The target was a DUF934 domain-containing protein from Crenobacter, and the sequence used may represent one domain of it.

Target sequence: MHNLVKEGVPAEDAWQLVREGEGELPAGDLILPLARFVSGERAPHGRTAAWFAPDDDPLAAAADVLALPLLAVDFPAFTDGRGYSVGRLLRERRAFAGELRAIGDVQRDQLHFLHQVGFDSFAIRADLNAADAAGALADFSAGCQTSWRRRQGRGLHV

The site combined helical surface with neighbouring loops and offered a mixture of aromatic, polar and charged side chains. The binder was a nanobody (VHH) of 121 residues.

Starting design: QVQLVETGGGSVQAGDSLTLSCAASERISSFEVMGWYRQVPGKEREPVAALNIGSGNTNYADSVEGRFTISRDNAKNTMYLRMSSLKPEDTAVYYCAALWIDSSHQAHIYWGQGTQVTVSS

Folding the sequences together gives this model.
């Protein structure tokens, strides 16, 4: 389990993140690098999702990418602003309706801002202690609903 | 360099209203997101409200939803937090913050100095 925040609470993470350079694909629900998904790779025994690097172009994403249940966006450093734009474009220009996840160097102080641009789950850095992660999760209860869906009322699922 | 200056804090009684202002040294349209945080001594800062500048969408912490309203006046480069039905647990230092993405795609988060709000029972 990674330090996952989803809908303002701690969540079990059904997904395994596959980084570039990884060997054989493991079993389970996998988040593949976008390039590997586009090349035709799929989770052998589970659902497939994809993650965008900061320089991947969300406006060029094909329909099969946009139909995935989850898309993630990588933040190589917390000061890297490119992932904010990728996430915003996926929501606002491509109308992606699935789970949009921030991964990589994702820290407690950024979650509110990430949520406001369209992210609705957050894999917080694995090296953060459990108390810090729990504190961030407690602070984020209803505020983690995506603002782009708030007007649709209660019970909306991402 | 962006500067954010909060005003409007003070001491009030439970049930009262108070409006905080955050004056920005740059045009508000330059930011991606602006928001309000608060901090009780000995605890971590917590988000209170946020405004997506481009879309106009707002978001509130559960503890303040229905009581607080974030808004802006672009002509005055000022963001507001109108706080009604204040409770003693709303006592904190309130900070405004802004997310700016520069032309080199680096993310900058700017913070104000904070303003004290004290709510007596």
């Amino acid at each position: 389990m990674h330090n996952l925040v989803k809908e303002g609470v701690p969540a079990e993470d059904a997904w395994q993140l596959v980084r570039e350079g990884e060997g054989e694909l493991p079993a389970g629900d996998l988040i593949l690098p976008l390039a590997r998904f586009v090349s035709g790779e799929r989770a052998p025994h589970g659902r497939t999702a994809a993650w965008f690097a900061p320089d991947d172009d969300p406006l060029a994403a094909a329909a099969d990418v946009l139909a995935l249940p989850l898309l993630a966006v990588d933040f190589p450093a917390f000061t890297d602003g490119r992932g904010y734009s990728v996430g915003r474009l996926l929501r606002e220009r491509r109308a992606f309706a699935g789970e949009l996840r921030a991964i990589g160097d994702v820290q407690r102080d950024q979650l509110h801002f990430l949520h406001q641009v369209g992210f609705d789950s957050f894999a917080i850095r694995a090296d953060l202690n459990a108390a810090d992660a729990a504190g961030a999760l407690a602070d984020f209860s209803a505020g983690c609903q995506t603002s782009w869906r708030r007007r649709q009322g209660r019970g909306l699922h991402v | 360099q962006v500067q954010l200056v909060e005003t409007g804090g003070g001491s009030v009684q439970a049930g009262d209203s108070l409006t905080l202002s955050c004056a920005a040294s740059e045009r508000i349209s330059s930011f991606e997101v602006m928001g309000w945080y608060r901090q009780v001594p000995g605890k971590e800062r917590e988000p209170v409200a946020a405004l997506n500048i481009g879309s106009g969408n707002t978001n509130y912490a559960d503890s303040v939803e229905g009581r607080f309203t974030i808004s802006r006046d672009n002509a005055k480069n000022t963001m507001y937090l109108r706080m009604s039905s204040l409770k003693p647990e709303d006592t904190a230092v309130y900070y405004c913050a802004a997310l700016w993405i520069d032309s080199s795609h680096q993310a900058h988060i700017y913070w104000g100095q904070g303003t004290q709000v004290t709510v007596s029972s």

Residues are numbered sequentially along each chain, without an antibody numbering scheme. All structures and binding effects here were computed, and none is an experimental finding. Each substitution was compared with the reference, the best design up to that point, which at first was the starting design.

## Trial 1: W100->S

The substitution W100->S, in binder CDR3, was predicted to be neutral. Neither tryptophan nor serine made a lasting contact with the target, which probably explains why the large ring was dispensable. A hydrogen bond from binder N52 to the backbone of target Q116 disappeared without evident cost. The reference kept W100.

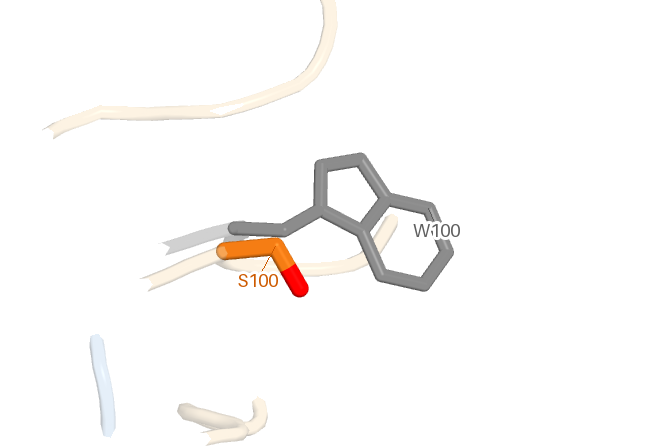
W100->S, with the old side chain gray and the new one orange; target residues, blue in close-ups, are too distant to appear here. These views use one predicted model apiece and draw its polar contacts as dashes; the discussion ignores those that don't recur across predictions.

## Trial 2: H105->G

Predicted affinity fell with H105->G in CDR3, and the substitution was dropped. The histidine had rested against target R82 while its backbone hydrogen-bonded to the backbones of target G81 and R82. The glycine variant could not be placed reliably on the target, so there were no new contacts from which to explain the loss.

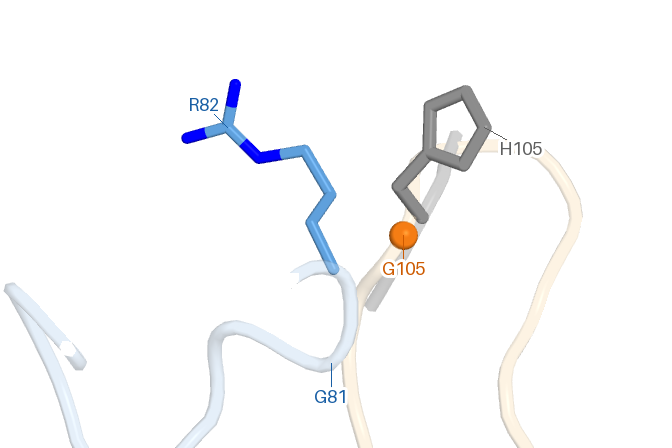
H105->G beside target G81 and R82.

## Trial 3: N57->F

In CDR2, N57->F brought a predicted gain. The asparagine had touched target S147 and hydrogen-bonded to its backbone. Phenylalanine instead lay against target R154 and used its own backbone to bond with target Q116.

Elsewhere, binder N52 gained a hydrogen bond to target Q116, and binder E44 no longer sat near the like charge of target D132, although binder D62 lost a bond to target S141. The benefit may have come from better engagement of Q116 as much as from the ring itself. This variant became the reference.

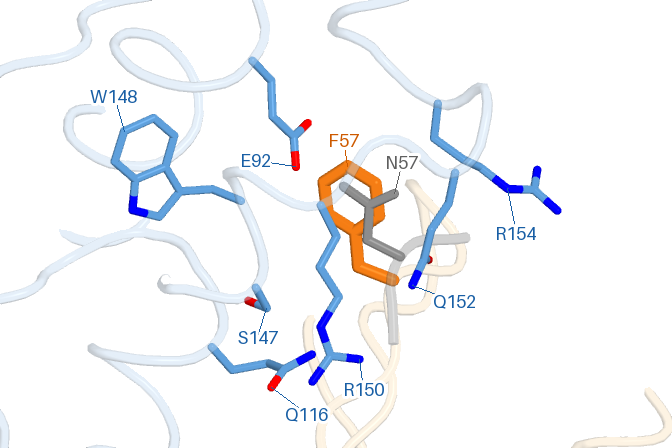
N57->F with nearby target residues, including Q116, S147 and R154.

## Trial 4: L99->K

L99->K, in CDR3, was predicted to be severely damaging. Leucine had been nestled against target Y84 and F113, whereas the lysine variant had no dependable modelled position. A charged amine is costly to strip of water, and these rings probably offered it too little in return. L99 was retained.

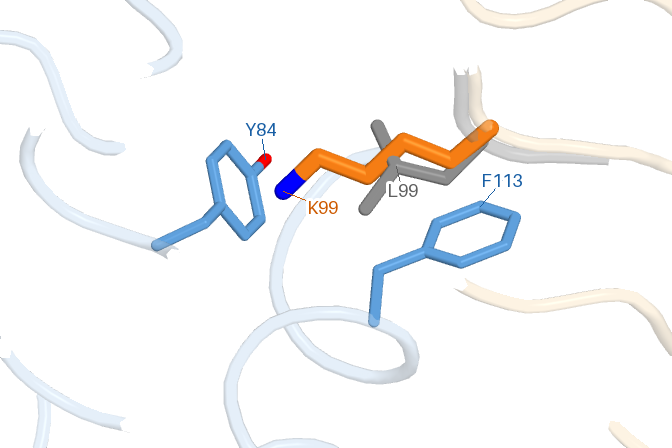
L99->K laid onto the earlier design's pose, with target Y84 and F113.

## Trial 5: N52->Y

A large predicted loss followed N52->Y in CDR2. The asparagine had sat against target Q116, hydrogen-bonding to both its side chain and its backbone. With tyrosine, the arrangement of the complex became uncertain. The bulky ring plausibly could not fit where a small polar group had bonded at close range. The reference was unchanged.

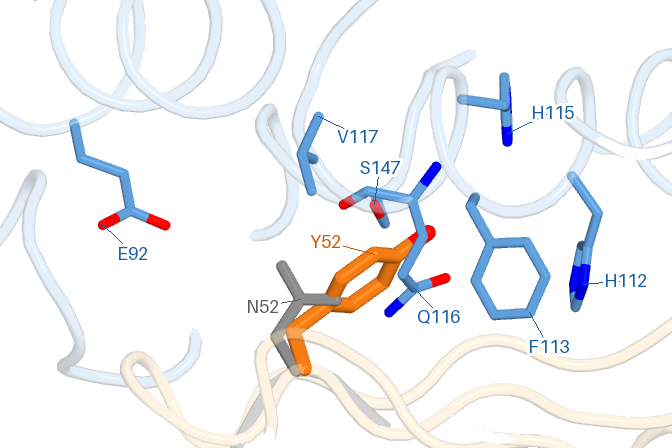
N52->Y overlaid on the earlier design's pose, among target residues including H112, Q116 and V117.

## Trial 6: N59->L

The CDR2 substitution N59->L was predicted to be deleterious and was not kept. In the reference, the asparagine touched target F140 and hydrogen-bonded to target R150. Leucine leaned on target Q116 instead, and binder N52 lost its bonds to that residue's side chain and backbone. The new nonpolar contact seems to have been a poor exchange for these polar ones.

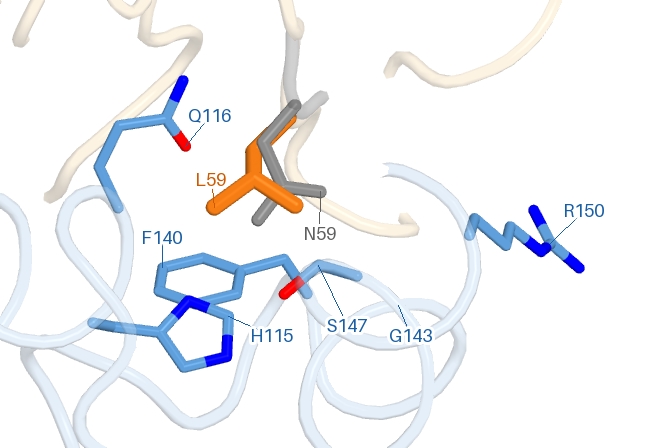
N59->L with target residues including Q116, F140 and R150.

## Trial 7: I101->R

With I101->R in CDR3, predicted affinity fell sharply. Isoleucine had covered target G81 and Y84, and no trustworthy pose emerged for the arginine variant. A glycine and an aromatic ring present a surface that probably suited a compact hydrocarbon better than a long, charged side chain. The positive charge of nearby target R82 may have added repulsion. I101 stayed.

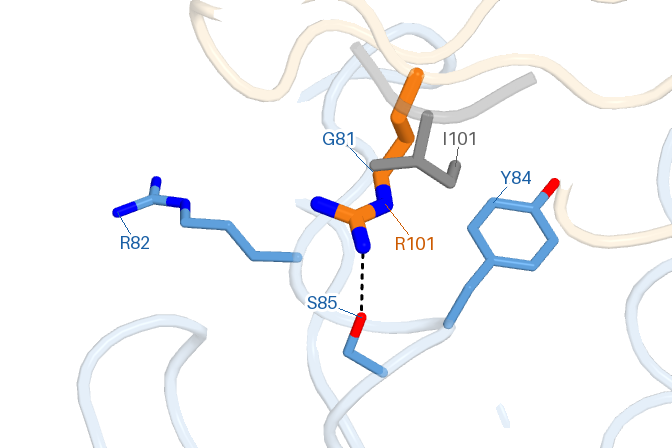
I101->R near target G81, R82, Y84 and S85.

## Trial 8: N52->T

N52->T, in CDR2, was predicted to be advantageous. Threonine kept a hydrogen bond to target Q116 but gave up the asparagine's packing and its bond to the Q116 backbone. Binder Q106 gained a hydrogen bond to target T79, while binder F57 left target R154.

Taken with the tyrosine result, this suggested that position 52 suited a small polar residue, though the contacts did not clearly explain why threonine surpassed asparagine. The new reference carried T52 and F57.

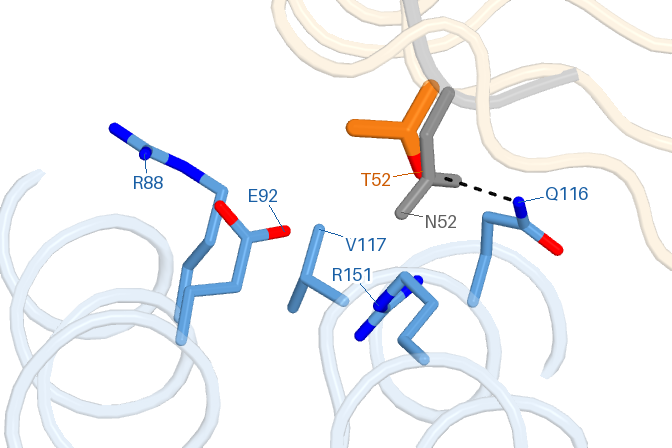
N52->T with target residues including E92, Q116 and V117.

## Trial 9: N59->L

Made alongside T52, the CDR2 substitution N59->L was predicted to be tolerated. It exchanged the asparagine's contact with target F140 for a leucine contact with target Q116. Unlike in trial 6, binder N59 had no bond to target R150 to surrender, and position 52 kept its bonding, which may be why the same change now cost nothing. With no advantage to leucine, N59 remained.

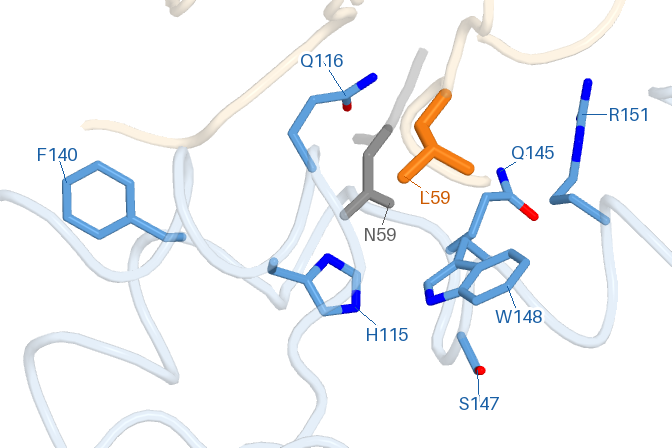
N59->L among target residues including H115, Q116 and F140.

## Trial 10: A107->N

Predicted affinity was essentially unchanged by A107->N in CDR3. Both residues formed a main-chain hydrogen bond with the backbone of target T79. Asparagine also touched target T79, G81 and Y84 and bonded to the backbones of target D80 and G81, while binder S55 gained a bond to target E92.

These additions may only have repaid the cost of taking polar groups out of water. The reference kept A107.

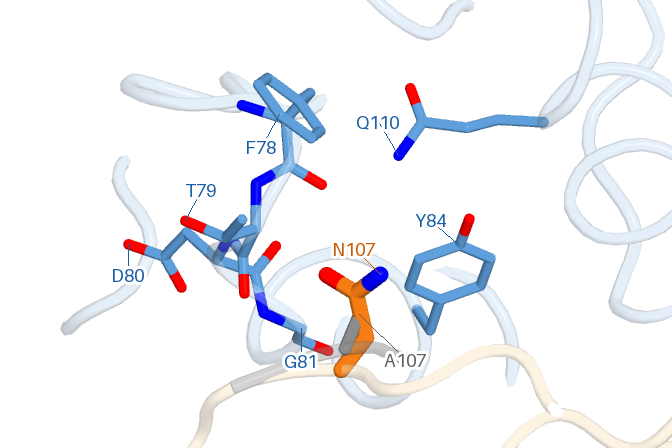
A107->N with target residues including T79, D80, G81 and Y84.

## Trial 11: H105->G

On the reference carrying T52 and F57, H105->G in CDR3 was predicted to be neutral. Glycine preserved the backbone pairing with target G81, which needs no side chain. The histidine's contact with target R82 was lost, as was the bond from binder Q106 to target T79.

Set beside trial 2, this suggested that the value of the histidine depended on the rest of the design, for reasons the contacts left unclear. H105 was retained.

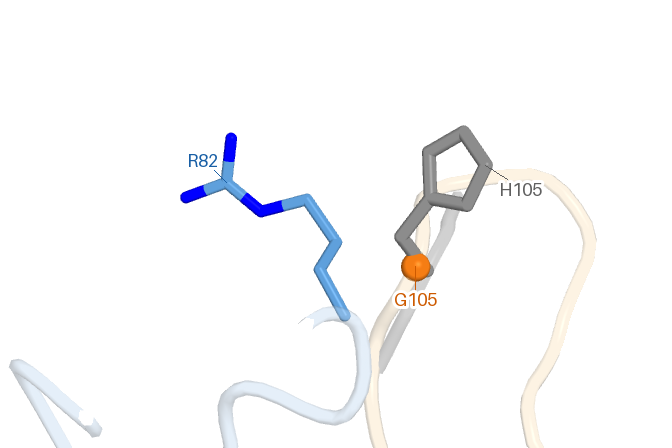
H105->G next to target R82.

## Trial 12: F57->Y

F57->Y, in CDR2, gave neither a predicted gain nor a loss. Each ring rested on target R151, and each residue bonded through its backbone to target Q116. The added hydroxyl found no partner on the target, consistent with the two being interchangeable here. F57 stayed in the reference.

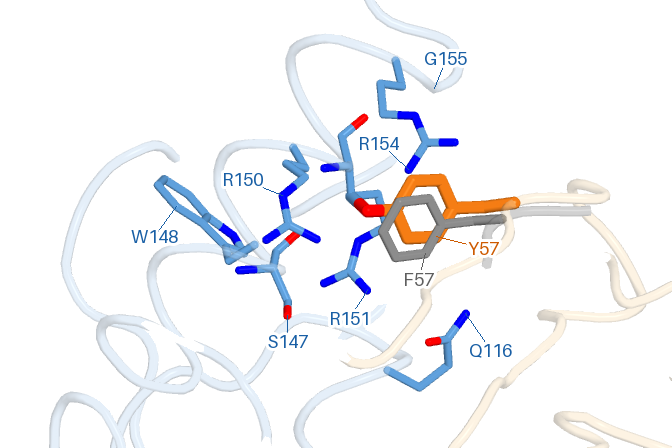
F57->Y with target residues including Q116, R151 and R154.

## Trial 13: A107->H

The substitution A107->H in CDR3 was predicted to be damaging. Histidine kept the alanine's backbone pairing with target T79, added a hydrogen bond to the backbone of target F78, and pressed against target F78, T79 and Y84.

Those contacts alone did not account for the loss. Since asparagine had been tolerated, the larger, rigid ring may have crowded the place where the two backbones met. Alanine was kept.

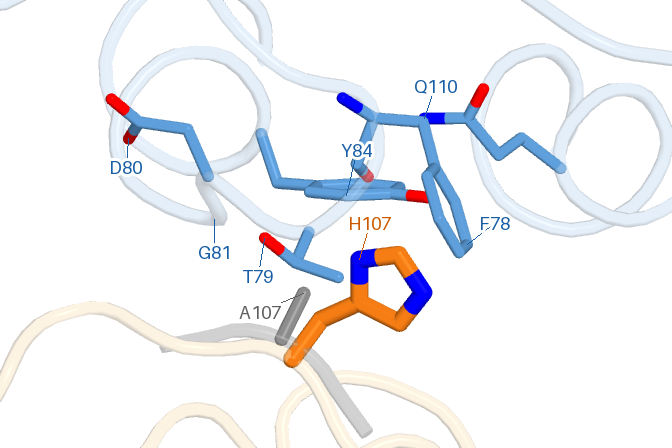
A107->H beside target residues including F78, T79 and Y84.

## Trial 14: L99->Q

Predicted affinity fell steeply with L99->Q in CDR3, and it was discarded. Glutamine still reached target Y84 and F113, as leucine had, and even hydrogen-bonded to Y84. Binder Y37 gained contact with target F113, but binder I101 lost its hold on target Y84. A polar amide was probably a poor replacement for hydrocarbon against these rings, even with a hydrogen bond to offset its burial.

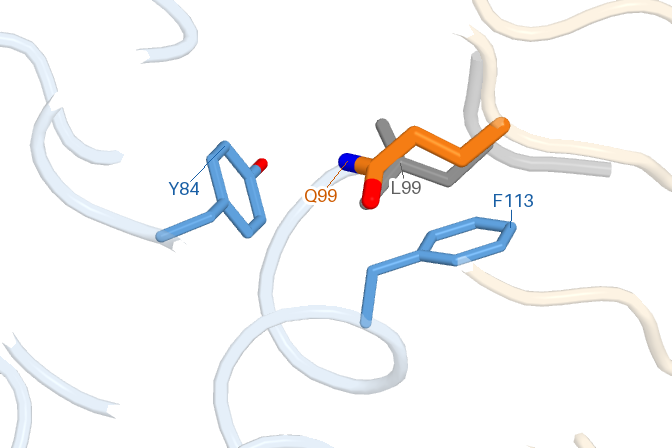
L99->Q with target Y84 and F113.

## Trial 15: L99->W

L99->W, at the same CDR3 position, was predicted to be strongly deleterious. Tryptophan maintained the contacts with target Y84 and F113 and extended to target Q110. Around it, binder I109 lost contact with target F113 while binder E32 gained it.

Hydrophobicity alone was apparently insufficient, as the large indole seems to have disturbed the neighbouring packing. Leucine, both nonpolar and moderate in size, remained in the reference.

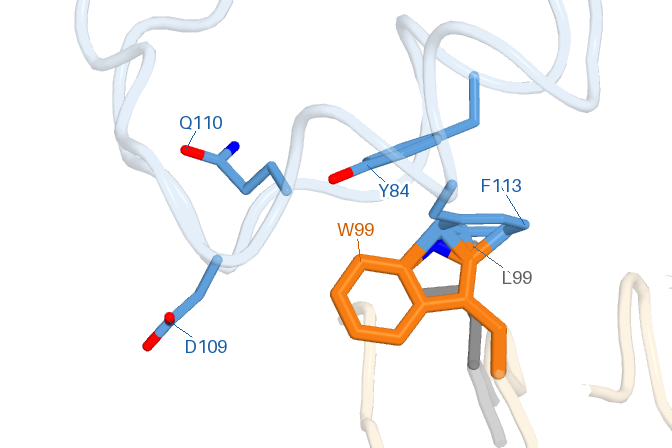
L99->W with target Y84, D109, Q110 and F113.

## Trial 16: I109->Y

Predicted affinity rose with I109->Y in CDR3. Isoleucine had touched only target F113. Tyrosine spread across target F78, Y84, Q110 and F113, and hydrogen-bonded to Y84 and to the backbone of F78. A ring tipped with a hydroxyl plausibly suited this aromatic patch and the polar groups within it.

Farther away, binder D62 settled against target F140 and S141 but approached the like charge of target D139, and binder Q106 lost its bond to target T79. Y109 joined T52 and F57 in the reference.

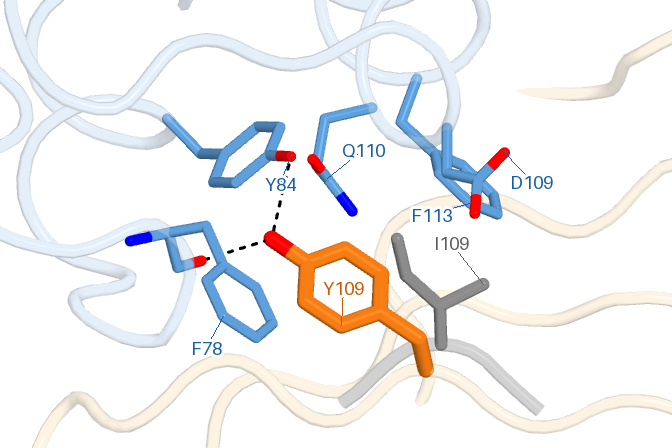
I109->Y among target F78, Y84, D109, Q110 and F113.

## Trial 17: V33->A

In CDR1, V33->A produced a predicted loss. Valine had spanned target F113 and Q116, whereas the shorter alanine reached only F113. Binder A50 gained contact with target H112, but binder Y37 lost its hydrogen bond to that histidine. Contacts of binder D62 with target F140 and binder Y109 with target Y84 also lapsed. The valine's extra bulk may have helped to seat the wider interface, and it was retained.

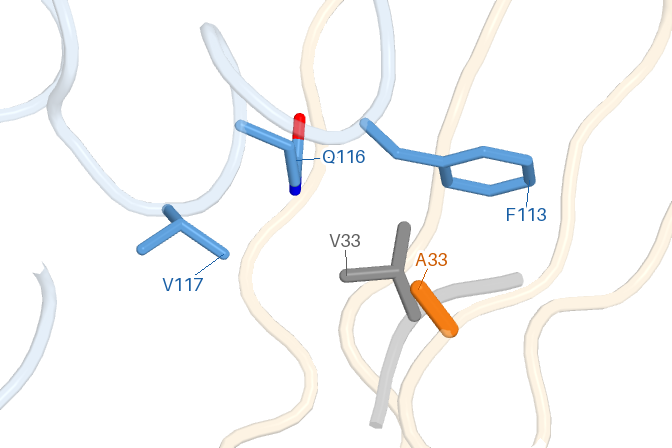
V33->A with target F113, Q116 and V117.

## The best design and what the target favored

The best design carried N52->T, N57->F and I109->Y. Together they gave a large predicted gain over the start, and the interface was modelled with confidence.

Final design: QVQLVETGGGSVQAGDSLTLSCAASERISSFEVMGWYRQVPGKEREPVAALTIGSGFTNYADSVEGRFTISRDNAKNTMYLRMSSLKPEDTAVYYCAALWIDSSHQAHYYWGQGTQVTVSS

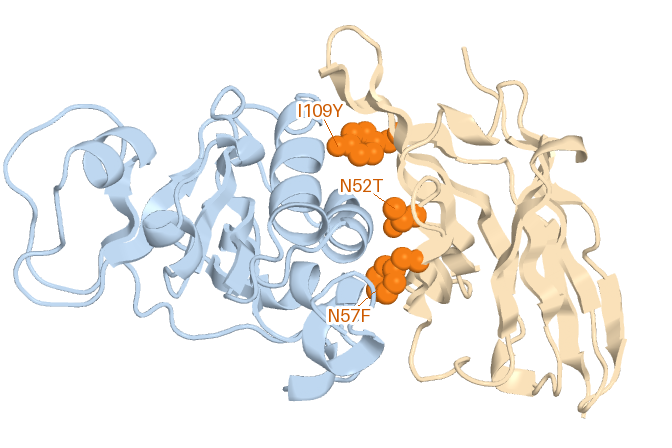
The whole final complex, with the target pale blue, the binder pale orange and the side chains that differ from the start as orange spheres.

Part of the final interface was never varied, so its importance remained untested. Binder E32 formed a salt bridge with target R88, and framework residues Y37 and P47 met target H112. Binder A61, D62 and S63 engaged the target loop from D139 to S141, although binder E46 and D62 both lay near the like charge of target D139.

Among the positions tested, the predictions favored a closely fitted, largely nonpolar surface against target Y84 and F113. That meant leucine at binder position 99, isoleucine at 101 and valine at 33, with tyrosine at 109 supplying both aromatic packing and hydrogen bonds. Around target Q116, they favored a small polar residue at binder position 52, with threonine the best tried, and phenylalanine or tyrosine at 57. Binder position 107 paired with target T79 through its backbone and needed no more than alanine. Binder N59 and H105 were the safer choices, since their replacements were neutral in one background and deleterious in another.

The predictions argued most strongly against a charged, polar or oversized side chain at binder position 99, arginine at 101 and a large ring at 52. Histidine at 107 and trimming position 33 to alanine were also best avoided.